The binder covers a largely helical surface of a phage protein from Rhodococcus, where nonpolar side chains lie among polar and charged ones. It is a 65-residue minibinder that faces the target with its first and third helices.

Target sequence: MNAIHALTATRLRLASEMQDQLHKAGRYDPDYTATGNAKRVAERRAQIQAEFAGRAAKIDADVVAAAQRIKTEAAVVRPRTDLNSPVDLIRTEQAWRNIVLPQLEQGRSLREALAHADVDGVLGAERFASAYLRTKAGTASGLTSTHVHYDAEGRPLTVRTEIDLKHLDLTITARLAELTPEHAEVIRLAGRVDHDVSAHREASIEVDRGDALSAAITAQLSQYDVYAALDTDTASSAAAGVDA

Starting binder: MSSYEFKLELAMKFLIKLALKFYNSGNLDEFEKELNELFDDTEENDDKKEFKEMFKKIIKKIRRR

Predicted structure:
């Protein structure tokens, strides 16, 4: 569980606390007329909502700050290609061409191909793999996704296969972390940080509109290891059913 | 937290974990089919309806990942 996940959980507890206070503020006082009670309830509810809006805004700001801190820390330690260095550009392209690309052309998944690569090969794949995979649809086990579009009645309309850029980025990030073990934790955190921020925002919207169940599901889903999906890429390749 | 609310929260967390395991192995459609068959074999009541709603939301959110 990382700091952003904890802030999301706090955001949902805050919303639950506010709903409890709003319920208590709706209590009828028999010493007042119906109009008098309506005014008292409205004023107290407005005060509660304003207080909780301030506390929610603080939590949301803390998420942005945590995400920025993670990105800043990772930017110092994560291997990267210097795009202003002709040497770096040549070296990473040659590693892509000589180490990674031949593996992909033999039908291996990107994850399998990167297992043979050093940092230069992984950085080369970061530059070139998306364009290659776009031209070679069907060779990228685990890097394409099928999207079914549904009508308002839930019936399927179309099926599309597209390059899953998030899965690609996670594959790249996971291998860089393996190759940089002293910084692996922060590299992996940075690779998922946009996912975590997006989940926080989605859960916040859901809970603010009163859909606490959807918000809880979103928060719980945000805590699962996004890198776990990569484990099936080689299982799909192995399931071809050919004995050695 | 009431005993019922705790059990519901635990069920949600467990169902999410299980659904993700099937999703990551490419078996989410089979998991959904089997669980829907189990629901069809069970008598309707308000608790079943609430659990089905939770299950549907979980599956939908996982597919959008």

Every structure and every effect on binding here is computed by a predictive model, and none is measured. Each round mutates the parent sequence, the best binder so far, and is judged against it.

## Round 1

Problem: What does Ile16Tyr, in the binder's first helix, do?

Solution: It is expected to reduce affinity sharply. Ile16 nestles against the target's Ile217, Gln220 and Leu221, whereas the tyrosine variant cannot be placed reliably. The large ring probably does not fit this snug site.

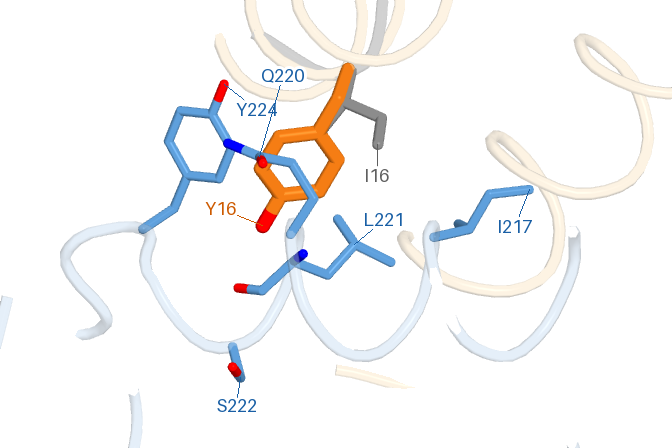
Ile16Tyr near target Ile217, Gln220 and Leu221, with the old side chain gray, the new one orange and the target's residues blue. In every panel, a dashed line is a polar contact in that particular model; only those that persist from model to model count as bonds in the text.

## Round 2

Problem: How do Leu20Phe in the first helix and Ile62Pro in the third fare together?

Solution: The variant is far inferior by the score, and its position is uncertain. Both original residues touch the target's Leu221, and Leu20 also meets Tyr224. Phenylalanine may crowd the site and proline may break the helix, but their effects cannot be separated.

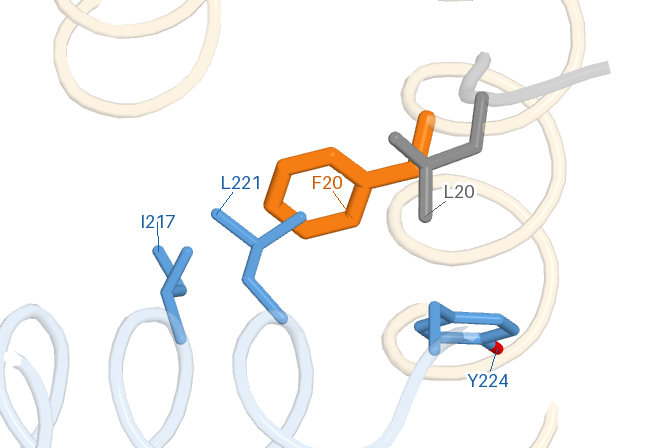
Leu20Phe near target Ile217, Leu221 and Tyr224.

## Round 3

Problem: What follows from Met12Lys and Lys13Ala, neighbours in the first helix?

Solution: A much weaker binder is expected, with no dependable docking. In the parent, Met12 covers the target's Ala216 and Ile217, and Lys13 leans on Gln220. Placing a charge on that nonpolar patch is a plausible cause, though neither mutation is tested alone.

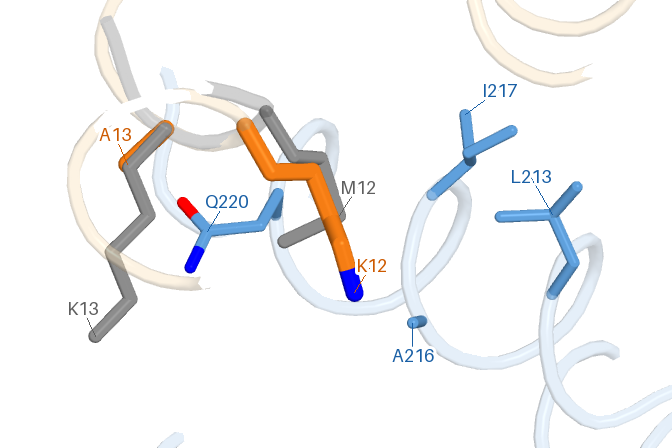
Met12Lys and Lys13Ala near target Ala216, Ile217 and Gln220.

## Round 4

Problem: What is the effect of Lys61Met, in the third helix?

Solution: Affinity is expected to fall steeply. Lys61 forms salt bridges with the target's Glu202 and Glu206 and a hydrogen bond with Thr218, while its stem touches Ser214, Ile217 and Leu221. Methionine merely rests against Ile217 and Thr218, suggesting that the charged tip matters.

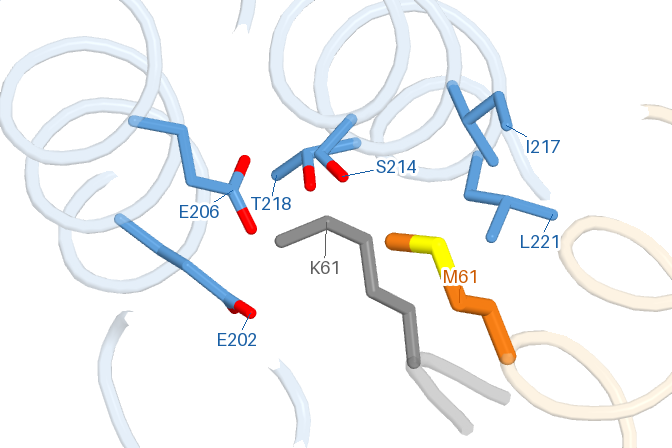
Lys61Met near target Glu202, Glu206, Ile217 and Thr218.

## Round 5

Problem: How does Lys57Ile, also in the third helix, compare?

Solution: It is expected to enhance affinity and becomes the parent sequence. Isoleucine gives up lysine's salt bridge to the target's Asp211 and hydrogen bond to Ser214, but lies against Leu213, Ser214 and Ile217. Covering this mostly nonpolar patch apparently outweighs those polar bonds.

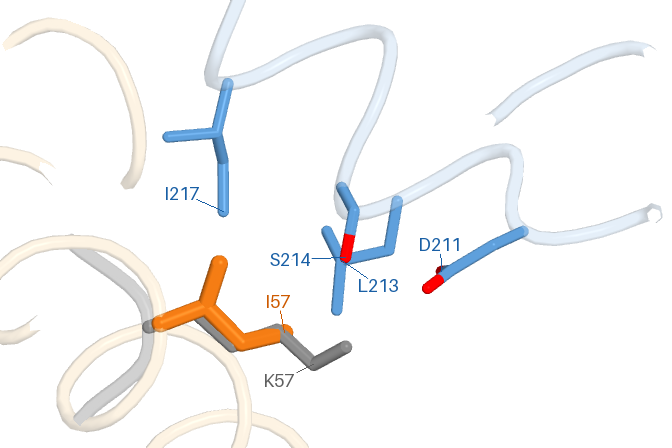
Lys57Ile near target Asp211, Leu213, Ser214 and Ile217.

## Round 6

Problem: What happens with Ile57Gln at the same position?

Solution: This is expected to be a weaker binder, so Ile57 stays. Glutamine touches only the target's Ser214, letting go of Leu213 and Ile217. Although the binder's Lys61 gains a hydrogen bond to Ser214, position 57 again seems to prefer a hydrophobic residue.

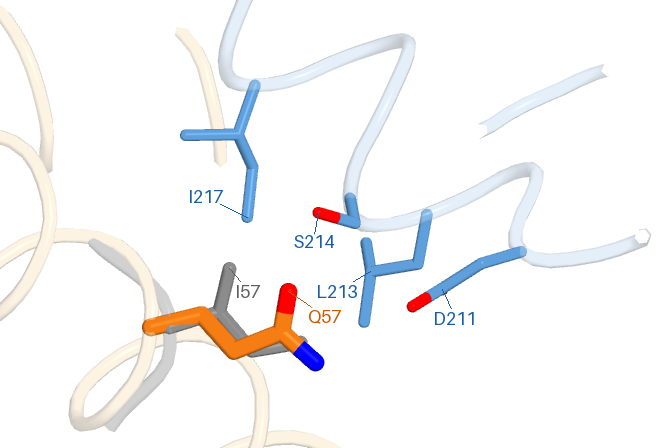
Ile57Gln near target Leu213, Ser214 and Ile217.

## Round 7

Problem: What comes of Asn24Ala in the first helix with Arg65Leu at the C-terminus?

Solution: The pair is superior by the score, and both are kept. The old residues only graze the target. Ala24 now settles against its Ala229 and Leu230, and Leu65 forms a backbone hydrogen bond with its Lys166. The binder's Tyr23 also gains a hydrogen bond to target His167, while Ile16 and Lys61 loosen slightly. Neither mutation can be credited alone.

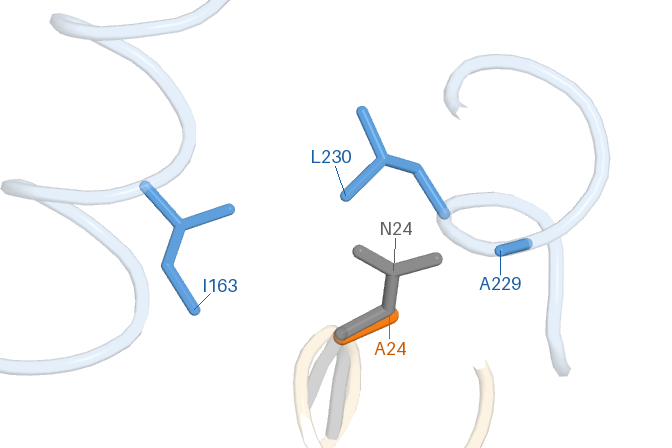
Asn24Ala near target Ile163, Ala229 and Leu230.

## Round 8

Problem: What does Met1Ser do at the N-terminus?

Solution: Expected affinity is essentially unchanged, and the parent stands. Neither residue makes lasting contact with the target.

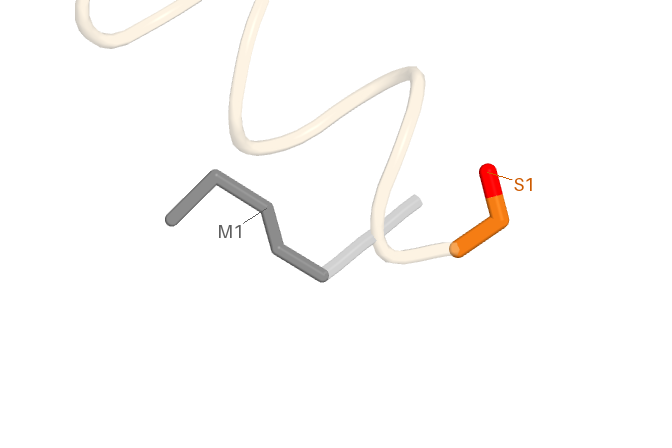
Met1Ser, with no target residue close enough to draw.

## Round 9

Problem: How does Glu9Asn, early in the first helix, fare?

Solution: It is about level by the score and is not kept. Glu9 only brushes the target's Gln220, so little is presumably lost when asparagine makes no stable contact.

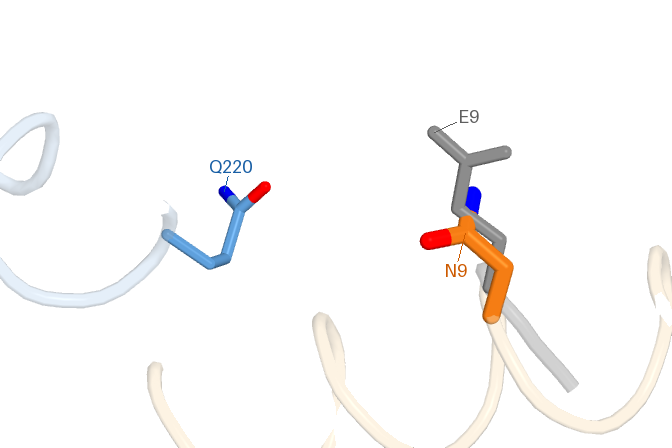
Glu9Asn near target Gln220.

## Round 10

Problem: What results from Lys13Ser, one turn further along?

Solution: A comparable binder is expected, so Lys13 remains. Serine loses the contact with the target's Gln220, but retains a backbone hydrogen bond to Tyr224 and adds another bond to that residue. The changes may offset each other.

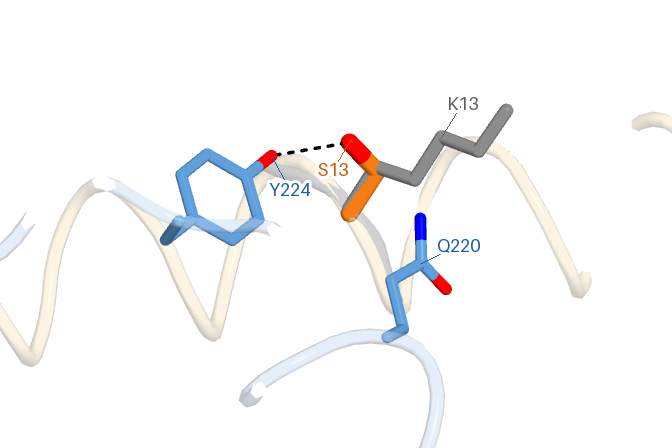
Lys13Ser near target Gln220 and Tyr224.

## Round 11

Problem: What do Leu8Phe in the first helix and Ile62Val in the third do together?

Solution: They are expected to enhance affinity, and both enter the parent sequence. Phe8 reaches the target's Leu213, where Leu8 had no regular contact, and Val62 still meets Leu221. The binder's Met12 slips off target Gln220. The ring's added nonpolar coverage may explain the gain, but it is not isolated.

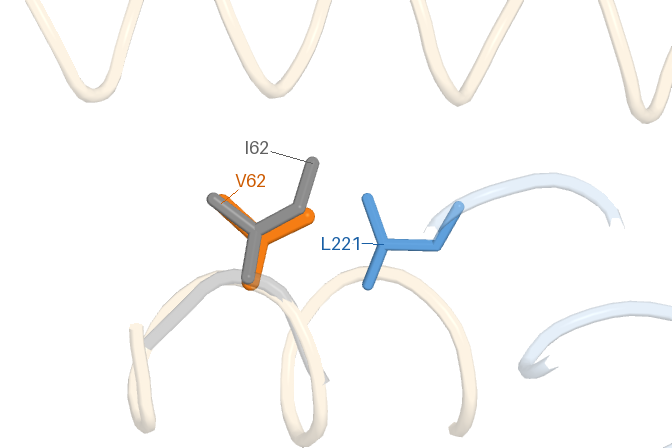
Ile62Val near target Leu221.

## Round 12

Problem: How do Val62Trp and Arg64Asp, late in the third helix, compare?

Solution: They are far inferior by the score, and the model finds no convincing placement. Val62 sits against the target's Leu221, and Arg64 forms a salt bridge with Glu202. Tryptophan may be too bulky, aspartate may repel the glutamate, or both.

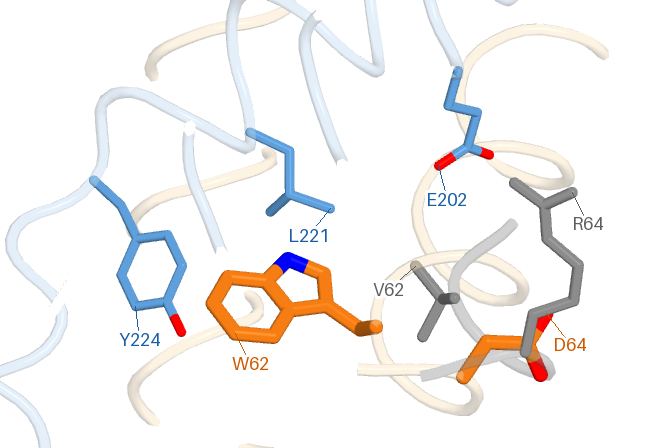
Val62Trp and Arg64Asp near target Glu202, Leu221 and Tyr224.

## Round 13

Problem: What is the effect of Lys61Asn?

Solution: A large reduction in affinity is expected. Asparagine touches only the target's Leu221, forfeiting the bonds to Glu202, Glu206 and Thr218. The binder's Tyr23 and Glu53 lose contacts too. Together with methionine's result, this suggests that polarity or length alone cannot replace a long, positive side chain.

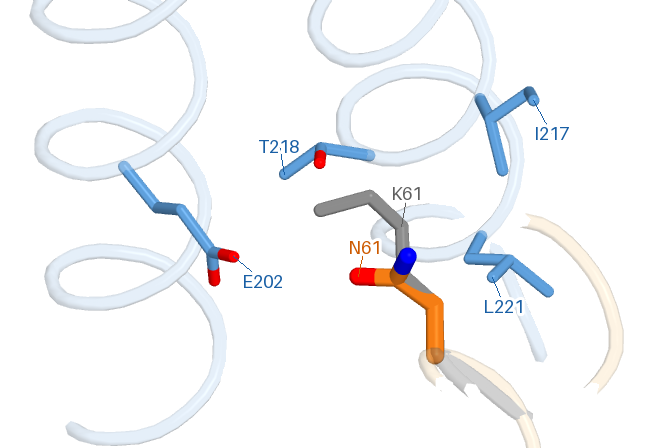
Lys61Asn near target Glu202, Ile217, Thr218 and Leu221.

## Round 14

Problem: What follows from Lys13Gly and Lys17Asn in the first helix?

Solution: The variant is expected to be a weaker binder. Gly13 hardly reaches the target's Gln220, and Asn17 loses lysine's contact with Tyr224. Neighbouring contacts rearrange, and the binder's Tyr23 loses its bond to target His167. Since serine is tolerated at 13, the cause may be glycine's flexibility or the change at 17.

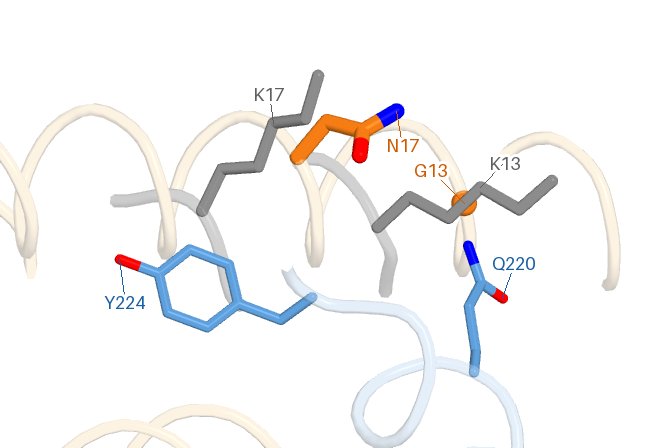
Lys13Gly and Lys17Asn near target Gln220 and Tyr224.

## Round 15

Problem: How does Asp41Glu in the second helix fare with Leu65Ser?

Solution: The pair is inferior by the score. Position 41 stays clear of the target. Ser65 touches the target's Val226 but lacks the backbone bond to Lys166, and the binder's Tyr23 again releases target His167. This points to position 65, without proving it.

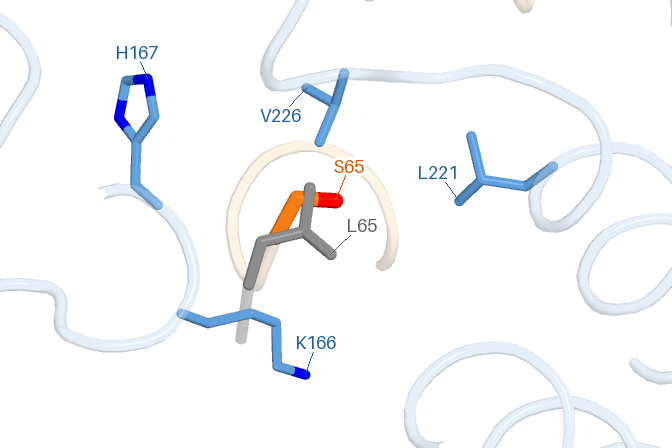
Leu65Ser near target Lys166, His167 and Val226.

## Round 16

Problem: What do Met12Leu and Tyr23Glu, both in the first helix, do?

Solution: They are expected to reduce affinity greatly. Leu12 keeps the target's Ile217 but loses Ala216. Glu23 trades tyrosine's contacts with target Ile163 and His167 for a salt bridge to Lys166. The binder shifts, losing contacts with target Tyr224 and Leu230. Either mutation could be responsible.

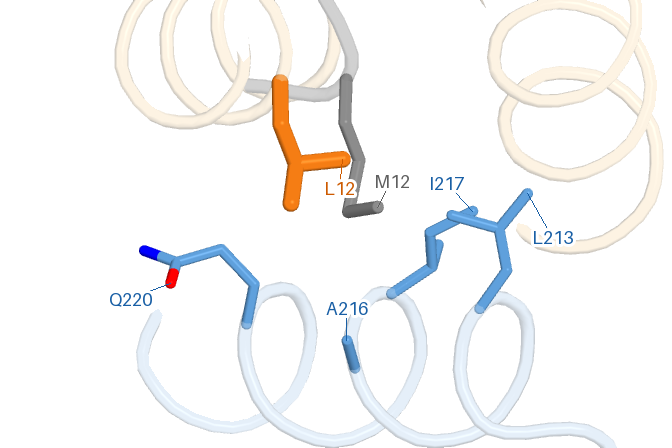
Met12Leu near target Leu213, Ala216 and Ile217.

## What this target wants

The best design is the parent from round 11, carrying Leu8Phe, Asn24Ala, Lys57Ile, Ile62Val and Arg65Leu. It is expected to be a much stronger binder than the start.

Final binder: MSSYEFKFELAMKFLIKLALKFYASGNLDEFEKELNELFDDTEENDDKKEFKEMFKIIIKKVRRL

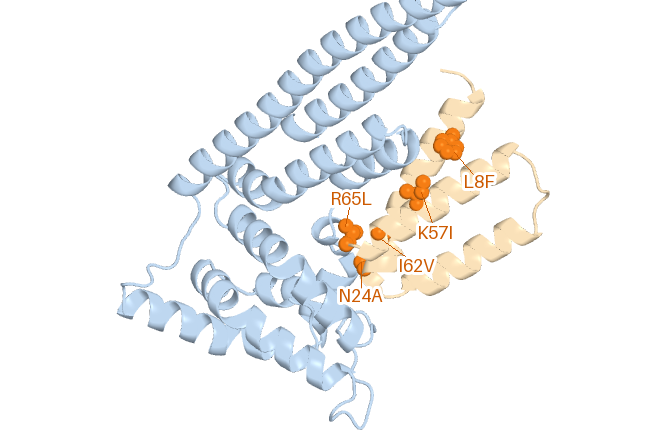
The final complex, with the target pale blue, the binder pale orange and side chains that differ from the start as orange spheres.

The predictions favor a hydrophobic face over the target's Leu213, Ala216, Ile217, Leu221 and Tyr224, supplied by the binder's Phe8, Met12, Ile16, Leu20, Met54, Ile57, Ile58 and Val62. Single mutations support isoleucine over tyrosine at 16, and over lysine or glutamine at 57. They also favor lysine at 61, reaching the target's Glu202, Glu206 and Thr218.

Paired mutations more tentatively support the binder's Arg64 by target Glu202, Tyr23 by target Ile163 and His167, a small Ala24 by target Leu230, and leucine at 65. Positions 1, 9 and 13 tolerate small polar residues.

The predictions argue against removing the charge at 61 and, less directly, against large rings at 20 or 62, a charge at 12, acidic residues at 23 or 64, and proline or glycine within the contacting helices.